# Mutating a minibinder against Thermogladius orotate phosphoribosyltransferase

A tyrosine on a β-strand stands out in this site on Thermogladius orotate phosphoribosyltransferase, lying where a largely nonpolar helical surface meets a group of charged loops. A 77-residue minibinder covers the site with its second and third helices.

Target sequence: MAVEEVVLGLYRAGLVRFGEFKLSSGVLSPFYIDLRSLPSHPGLYRVVVEEMARVASSIDHDVVMGVESSGIIHAASLSCLTGKPVGYVRKRGKDHGLRKRVEGVVNGKRVLVVDDVSTTGSSILDAVEALRVEGAVVEDALVIIDRGEGAGRLLGEHGVRLHRVLDARAVFRILEAKGLLENGVSARIREYYVERGFEPPI

Starting binder sequence: MKKKKSLEEAKKELREMIEKQLEEAEKADKDDLSDLMIKGHKEIFEYIKEFGNNDELKWEFIPYMFGKFQNIFEEKS

A model of the two together, with the target as the first chain:
């Protein structure tokens, strides 16, 4: 099963880790997801991109747009498999008048927005709004991992369906079933989500 | 009939293209890296497309290029 292969690969590559990770708020997180080095694992990355393409095959779109910076890589890789044009949306910044937000031809086109990991969905929504200002039709976004921290609801409220290769439920259930979660980690994961007001993925 | 490029010749040319892209990226401002990454991707993708859209070239060189660009981005951060 491709989902299981991806989860195990991400774990073995150290891109999904468990432990105690202190957030800037002082809250301890029981897990850490960092996909920045995913392309450095070409066999795993191929499986991930092939799964993205499988998901994208059911999504009507004319162009793929990555959220800067990490989303650009994944949007471009997806473009290689689908043949669709690719561009990206710059982060919001103070460099007004020197750089536009949207790079690529999007006016009147149906856009699939791509990013690596969704948390709240606010960065994806910001990109969607920039694209809509440029005349794009944006109804779909695709991430590699959806953390289950409200992104789907936020985006849905703004007319955007969030798609994913993986969600937090798949990640944690597979690792738990394989005996790869140390004692107490599952309880800390449940507590983390409940305390933040979300349905626990396990 | 024109001589067709071998797979090994294509690999050599792709490596040279990517090395030139990375040399430019190393010298560039961090704010220009996204544009350079997309430009580099489009050049590599077009080359592979014209070489018959070969899967071996795609999966040898595209992740390699992106991995290298990501390292440069992190170094400039």
């Amino acid at each position: 099963m491709a989902v299981e292969e991806v989860v195990l690969g991400l774990y073995r590559a150290g891109l999904v880790r468990f432990g105690e990770f202190k957030l800037s708020s002082g809250v301890l997180s029981p897990f850490y997801i960092d996909l920045r080095s995913l392309p450095s694992h070409p066999g795993l990355y191929r499986v991930v991109v092939e799964e993205m393409a499988r998901v994208a095959s059911s999504i009507d779109h004319d162009v793929v747009m990555g959220v800067e910076s990490s989303g650009i890589i994944h949007a471009a890789s997806l473009s290689c498999l689908t043949g669709k044009p690719v561009g990206y949306v710059r982060k919001r910044g103070k460099d007004h008048g020197l750089r536009k937000r949207v790079e690529g031809v999007v006016n009147g086109k149906r856009v699939l927005v791509v990013d690596d990991v969704s948390t709240t969905g606010s960065s994806i929504l910001d990109a969607v709004e920039a694209l809509r200002v440029e005349g794009a039709v944006v109804e779909d976004a695709l991430v590699i991992i959806d953390r289950g921290e409200g992104a789907g609801r936020l985006l849905g409220e703004h007319g955007v369906r969030l798609h994913r290769v993986l969600d937090a439920r798949a990640v944690f259930r597979i690792l738990e079933a394989k005996g790869l979660l140390e004692n107490g980690v599952s309880a800390r994961i449940r507590e983390y989500y409940v305390e933040r007001g979300f349905e626990p993925p396990i | 009939m024109k001589k067709k490029k071998s797979l090994e010749e294509a690999k050599k040319e792709l490596r040279e293209m990517i090395e030139k892209q990375l040399e430019e990226a190393e010298k560039a401002d961090k704010d220009d890296l996204s544009d350079l990454m997309i430009k580099g991707h489009k050049e590599i993708f077009e080359y592979i497309k014209e070489f018959g859209n070969n899967d071996e070239l795609k999966w040898e060189f595209i992740p390699y290029m992106f991995g290298k660009f990501q390292n440069i981005f992190e170094e400039k951060s």

Binder helix 2 runs past that tyrosine, target Y88, and reaches the target's loop arginines R90 and R99. Binder helix 3 lies across target P39, P42, Y45, R46 and V49, and both helices meet the target helix bearing I73, A76 and C80.

All structures and binding outcomes here are computer predictions, not measurements. Each candidate is made from the current lead, which is initially the starting design, and mutations always refer to the binder.

## D31R

Binder D31, on helix 2, only grazes target R99. With arginine in its place, predicted binding is essentially unchanged, and the mutation is not kept. R31 rests against target D95 and makes a backbone hydrogen bond to target R99, but it also brings a positive charge close to that arginine. The gains and the repulsion may cancel.

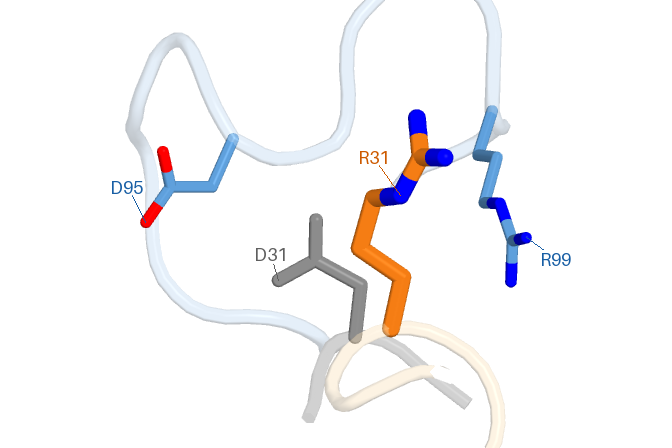
D31R beside target D95 and R99, with the old side chain in gray, the new one in orange and target residues in blue. Only one of the repeated predictions is pictured each time, with dashes for its possible hydrogen bonds; the text goes by what most predictions agree on, which may be fewer bonds.

## H41K/F45N/K58R/Q70E

On binder helix 2, H41 lies against target A76 and hydrogen bonds to its backbone, while F45 covers target C80. On helix 3, K58 skims target C80 and Q70 contacts target R36 and I73. Predicted binding is far weaker, and the candidate has no reliable pose. Polar groups at 41 and 45 probably suit the nonpolar surface poorly, though no single mutation can be blamed.

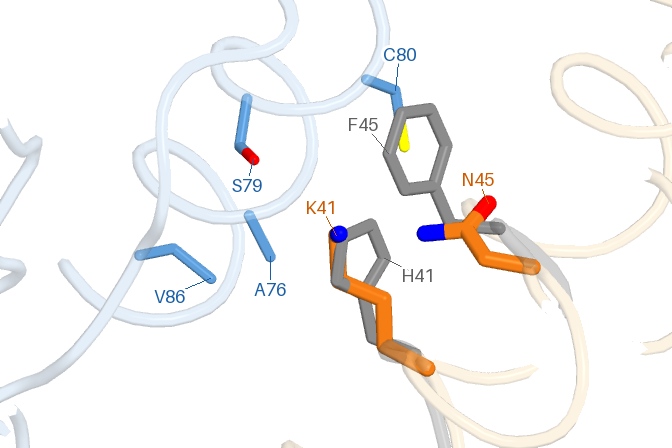
H41K and F45N with target A76, S79, C80 and V86.

## I38R

Binder I38, on helix 2, nestles among target I72, V86 and Y88. The arginine variant is a much poorer predicted binder and cannot be placed with confidence. A long, charged side chain is probably hard to bury in this hydrophobic patch.

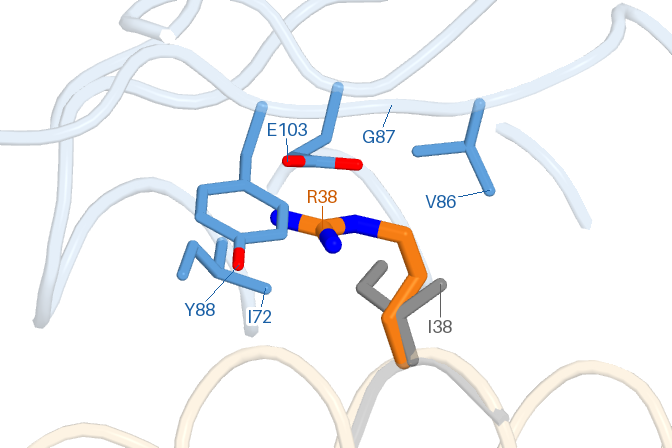
I38R laid onto the earlier design's pose, with target I72, V86, G87, Y88 and E103.

## K42W

Binder K42, a turn further along helix 2, makes only glancing contact with target V86. Tryptophan reduces predicted binding. W42 does settle against V86, but on helix 3, binder P63 loses target P42 and binder F66 loses target P39. The bulky ring may gain its local contact at the cost of the other helix's fit.

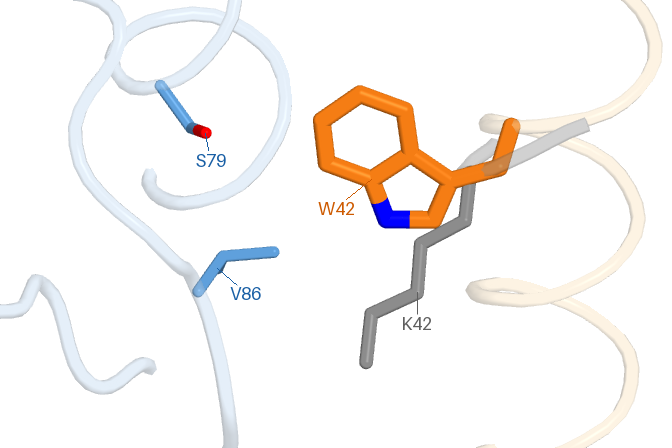
K42W with target S79 and V86.

## I38V/K42E

This candidate shortens binder I38, which contacts target I72, V86 and Y88, and reverses the charge of binder K42 at the edge of V86. It is expected to be a far weaker binder, and no dependable pose emerges. Valine may underfill the patch, or glutamate may be unwelcome beside it. The two effects cannot be separated here.

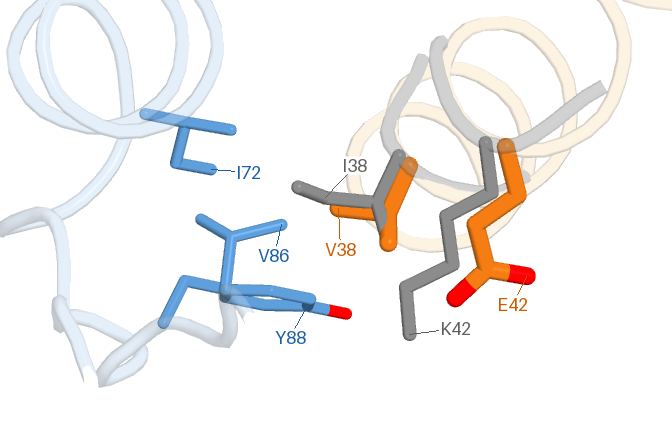
I38V/K42E with target I72, V86 and Y88.

## D31E/H41L/D55W/Q70W

In the current lead, D31 brushes target R99, H41 hydrogen bonds to the backbone of target A76, D55 forms a salt bridge with target R46, and Q70 leans on target R36 and I73. The modelled interface deteriorates sharply. The pose is too uncertain to read, so lost polar bonds and crowding by the tryptophans are only possible causes.

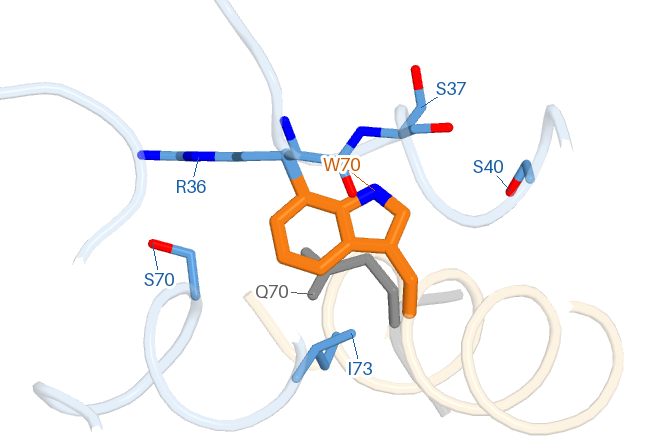
Q70W with target R36, S37, S40, S70 and I73.

## D55Y

Binder D55, on helix 3, pairs its negative charge with target R46. Predicted binding is weaker with tyrosine. Y55 lies along target R46 and hydrogen bonds to it and to target E50. Elsewhere, binder D31 gains a salt bridge to target K94 and a backbone hydrogen bond to target R99, while binder I38 loses target V86. The added contacts apparently fail to repay the lost charge pair and packing.

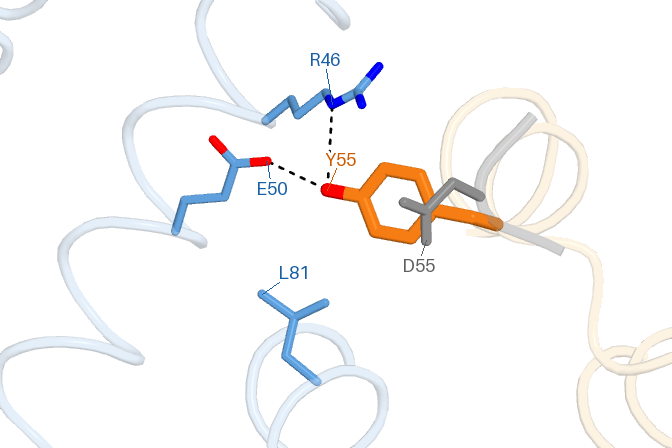
D55Y with target R46, E50 and L81.

## W59Q

Binder W59, on helix 3, spreads its ring over target R46, V49 and L81. Glutamine greatly reduces predicted binding and leaves no trustworthy pose. The tryptophan probably acts as an anchor, covering nonpolar surface that a smaller, polar side chain cannot.

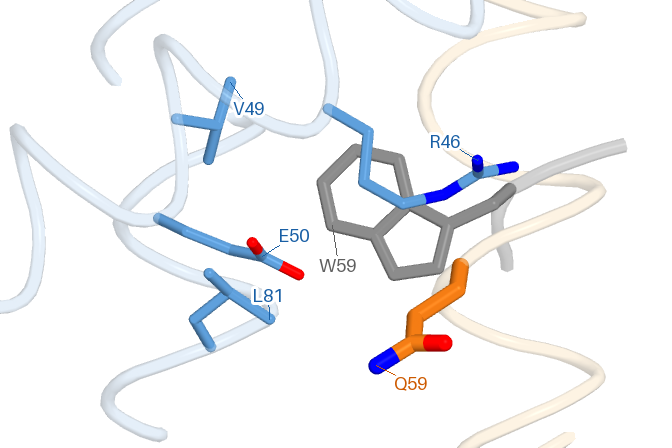
W59Q with target R46, V49, E50 and L81.

## S34W/K42F/K58Y/E74M

Binder S34, on helix 2, hydrogen bonds to target E68 and touches target Y88. Binder K42 and K58 only just reach target V86 and C80, respectively, and binder E74, on helix 3, forms a salt bridge with target R36. The candidate is a poorer predicted binder.

W34 retains the serine's partners and adds target S69 and I72, while F42 meets V86 and Y58 meets C80. However, M74 hardly reaches R36, binder D35 loses its salt bridge to target R90, and binder I38 loses V86. These losses may outweigh the new aromatic packing.

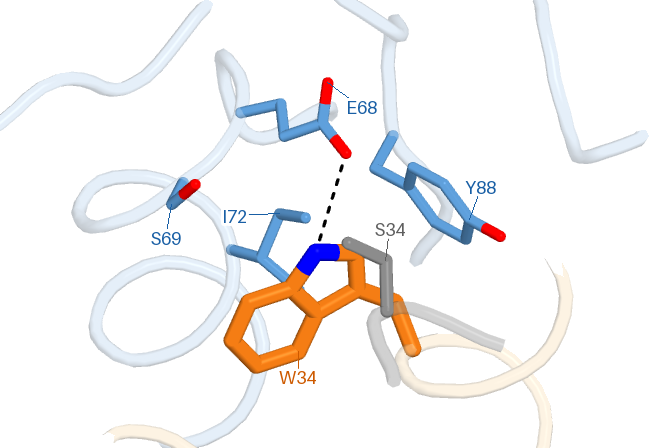
S34W with target E68, S69, I72 and Y88.

## M65F

Binder M65, on helix 3, has no lasting contact with the target. With phenylalanine, predicted binding is far stronger, and this candidate becomes the current lead. F65 has no lasting target contact either. The only gain is a backbone hydrogen bond from binder D31 to target R99, which also appears with D55Y, so the contacts do not explain the result. The ring might improve packing within the binder and steady its helices.

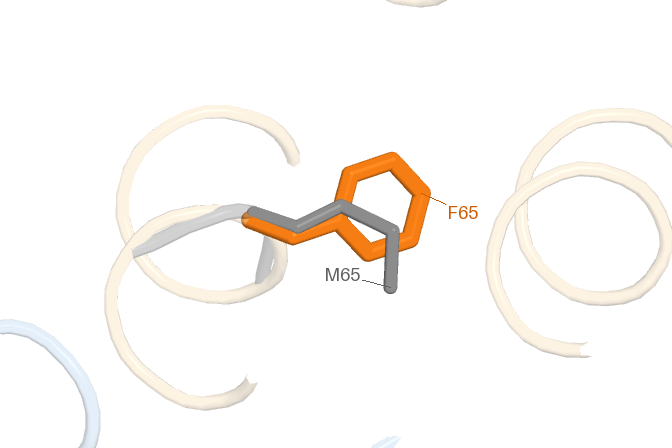
M65F, with no target residue near enough to be drawn.

## K30E/G67A

Binder K30, on helix 2, makes no consistent target contact, and G67, on helix 3, lightly touches target P39 and S40. The modelled interface improves, and both mutations join M65F in the current lead. A67 now fits against P39 and S40, while E30 remains free of steady contact. Alanine plausibly fills a small gap and favors the helix more than glycine does, although the charge reversal at 30 may also contribute.

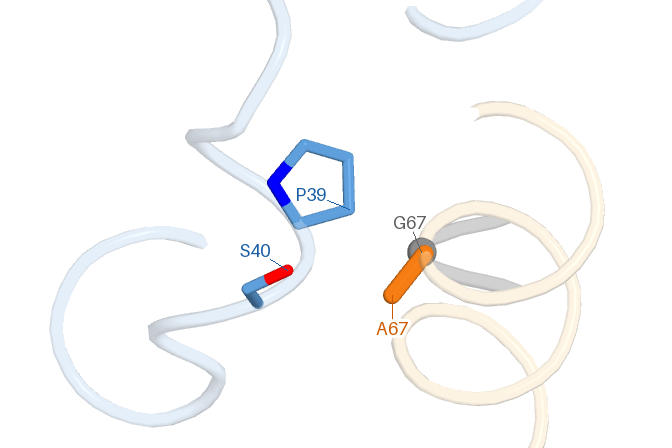
G67A with target P39 and S40.

## I38L/H41F/K42F/F73L

In the current lead, I38 contacts target I72, V86 and Y88, while H41 and K42 hydrogen bond to the target backbone at A76 and V86, respectively. Binder F73, on helix 3, rests on target S69. This candidate is a better predicted binder, and all four mutations are carried forward.

L38 lies against target G87 and Y88, F41 spans target A76 and C80, and F42 covers target V86. L73 scarcely reaches S69, binder I62 loses C80, and binder D35 loses a backbone hydrogen bond to Y88. A more continuous hydrophobic face on helix 2 may outweigh those losses. The credit belongs to the set, especially as K42F also occurs in a poorer candidate.

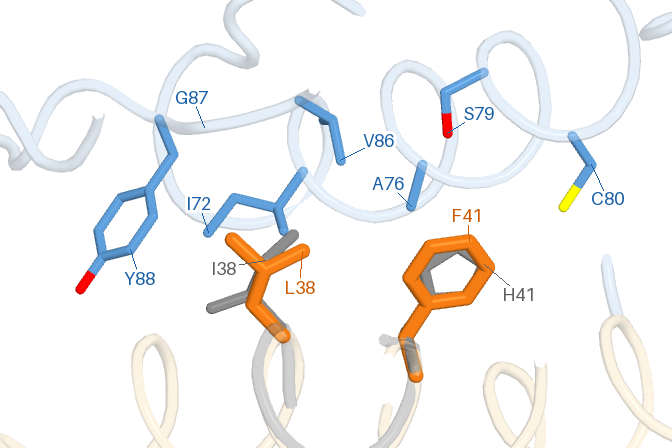
I38L and H41F with target I72, A76, S79, C80, V86, G87 and Y88.

## D32I/L38M/F42Y/F66D

On binder helix 2, D32 forms a salt bridge with target R99, L38 meets target G87 and Y88, and F42 covers target V86. On helix 3, F66 sits among target P39, I73 and A76. Predicted binding is much weaker, so the current lead stands.

M38 and Y42 preserve the local packing, but I32 gives up the salt bridge and D66 keeps only I73. Binder F41, P63 and A67 also lose target C80, Y45 and P39, respectively. A carboxylate in the nonpolar seat of F66 is a likely cause, though it is not tested alone.

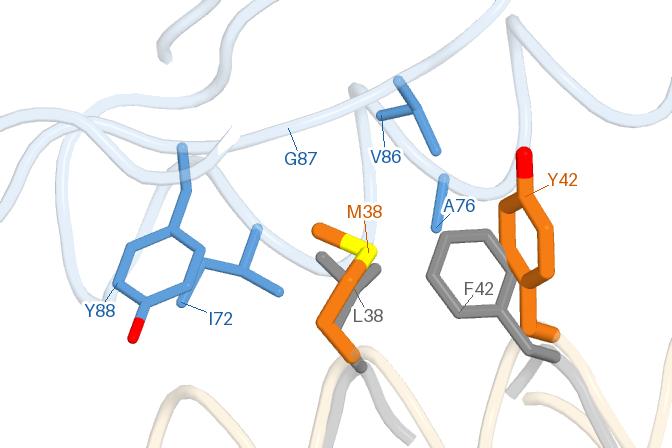
L38M and F42Y with target I72, A76, V86, G87 and Y88.

## S34V/D35R/K58F/W59D

Binder S34 hydrogen bonds to target E68, and its neighbor D35 bonds to target Y88 and pairs with target R90 and R99. Binder K58 grazes target C80, while W59 covers target R46, V49 and L81. The modelled interface deteriorates severely.

The pose shifts, with D59 contacting target P42, G43 and R46, and F58 lying on target Y45 and R46. V34 touches target I72 and Y88 but loses the bond to E68, R35 is left skimming Y88, and the salt bridges from binder positions 32 and 35 disappear. Removing the tryptophan could account for much of the decline, as W59Q suggests, despite a new salt bridge between D59 and R46.

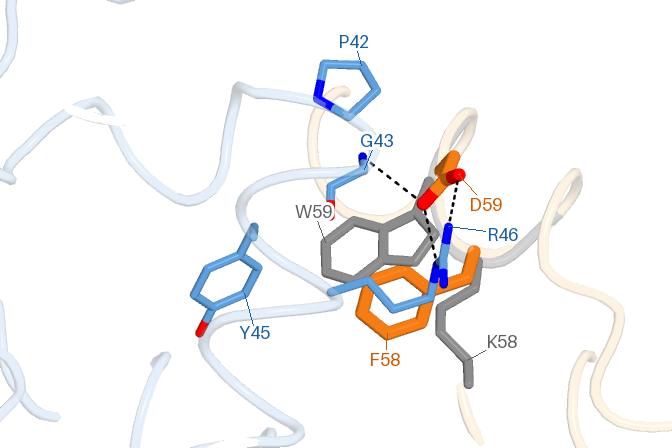
W59D and K58F with target P42, G43, Y45 and R46, the old binder laid onto the new pose.

## D35F

Binder D35 hydrogen bonds to target Y88 and forms salt bridges with target R90 and R99, but it also sits near the negative charge of target E103. Predicted binding is about the same with phenylalanine, and the current lead keeps its aspartate. F35 makes a backbone hydrogen bond to Y88, and the salt bridges vanish, including that from binder D32 to R99. These charge pairs may be worth little overall, or relief of the repulsion from E103 may offset their loss.

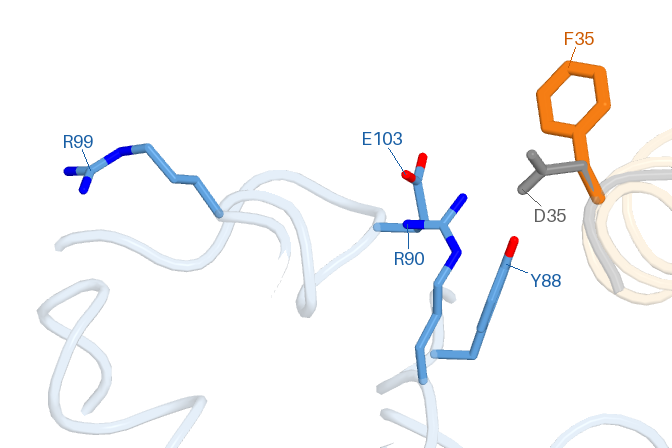
D35F with target Y88, R90, R99 and E103.

## D35L/M37Y

Binder D35 engages target Y88, R90 and R99, while M37, also on helix 2, lies across target I72 and I73. The candidate is expected to be a much weaker binder and is set aside. L35 makes a backbone hydrogen bond to Y88, and Y37 contacts I73 but no longer I72. Since position 35 tolerates phenylalanine, suspicion falls on the rigid tyrosine replacing a flexible methionine, though an effect of leucine is not excluded.

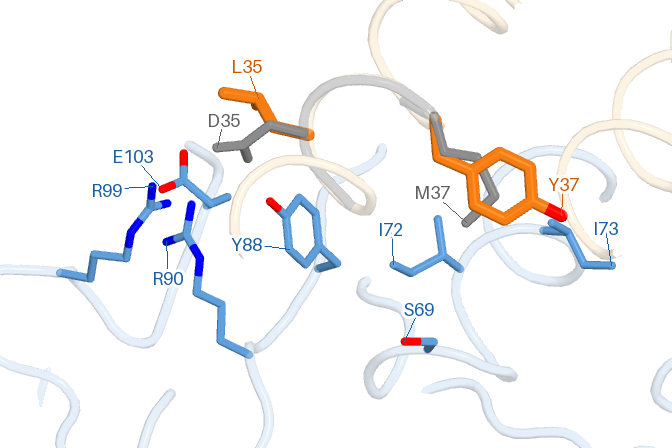
D35L/M37Y with target S69, I72, I73, Y88, R90, R99 and E103.

## K30E/I38L/H41F/K42F/M65F/G67A/F73L together

The best design overall carries these seven mutations. Its predicted binding is far stronger than that of the starting design, and its interface is modelled with confidence.

Final binder sequence: MKKKKSLEEAKKELREMIEKQLEEAEKADEDDLSDLMLKGFFEIFEYIKEFGNNDELKWEFIPYFFAKFQNILEEKS

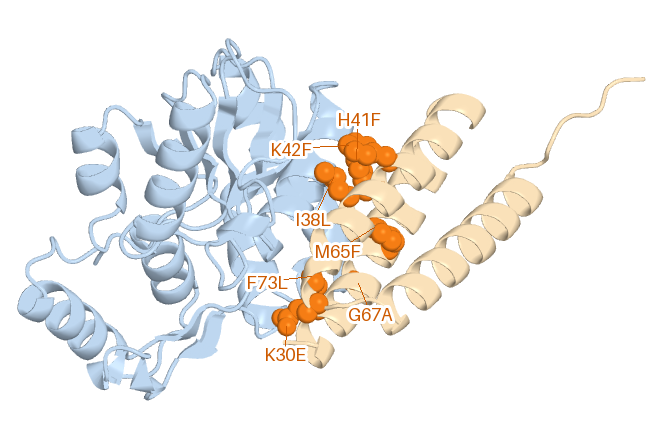
The whole final complex, with the target in pale blue, the binder in pale orange and side chains that differ from the start as orange spheres.

The predictions favor a broad hydrophobic face built from both binder helices. On helix 3, that means tryptophan at 59 against target R46, V49 and L81, phenylalanine at 66 against target P39, I73 and A76, and compact P63 and A67 beside the target's prolines. Phenylalanine at 65 gives the clearest single gain despite making no steady target contact. On helix 2, the favored combination is methionine at 37 on target I72 and I73, leucine at 38 by target Y88, and phenylalanines at 41, 42 and 45 over target A76, C80 and V86.

Around this face, the best design pairs binder S34 with target E68, and acidic binder D32, D35 and E74 with target arginines, although the salt bridges from 32 and 35 appear dispensable. The predictions disfavor arginine at 38, a small polar replacement for W59, tryptophan at 42 and tyrosine at 55. On the less direct evidence of combined mutations, they also disfavor charge at 41 or 66 and tyrosine at 37. Above all, they favor keeping both helices seated, because a larger side chain that adds contacts locally can cost packing elsewhere.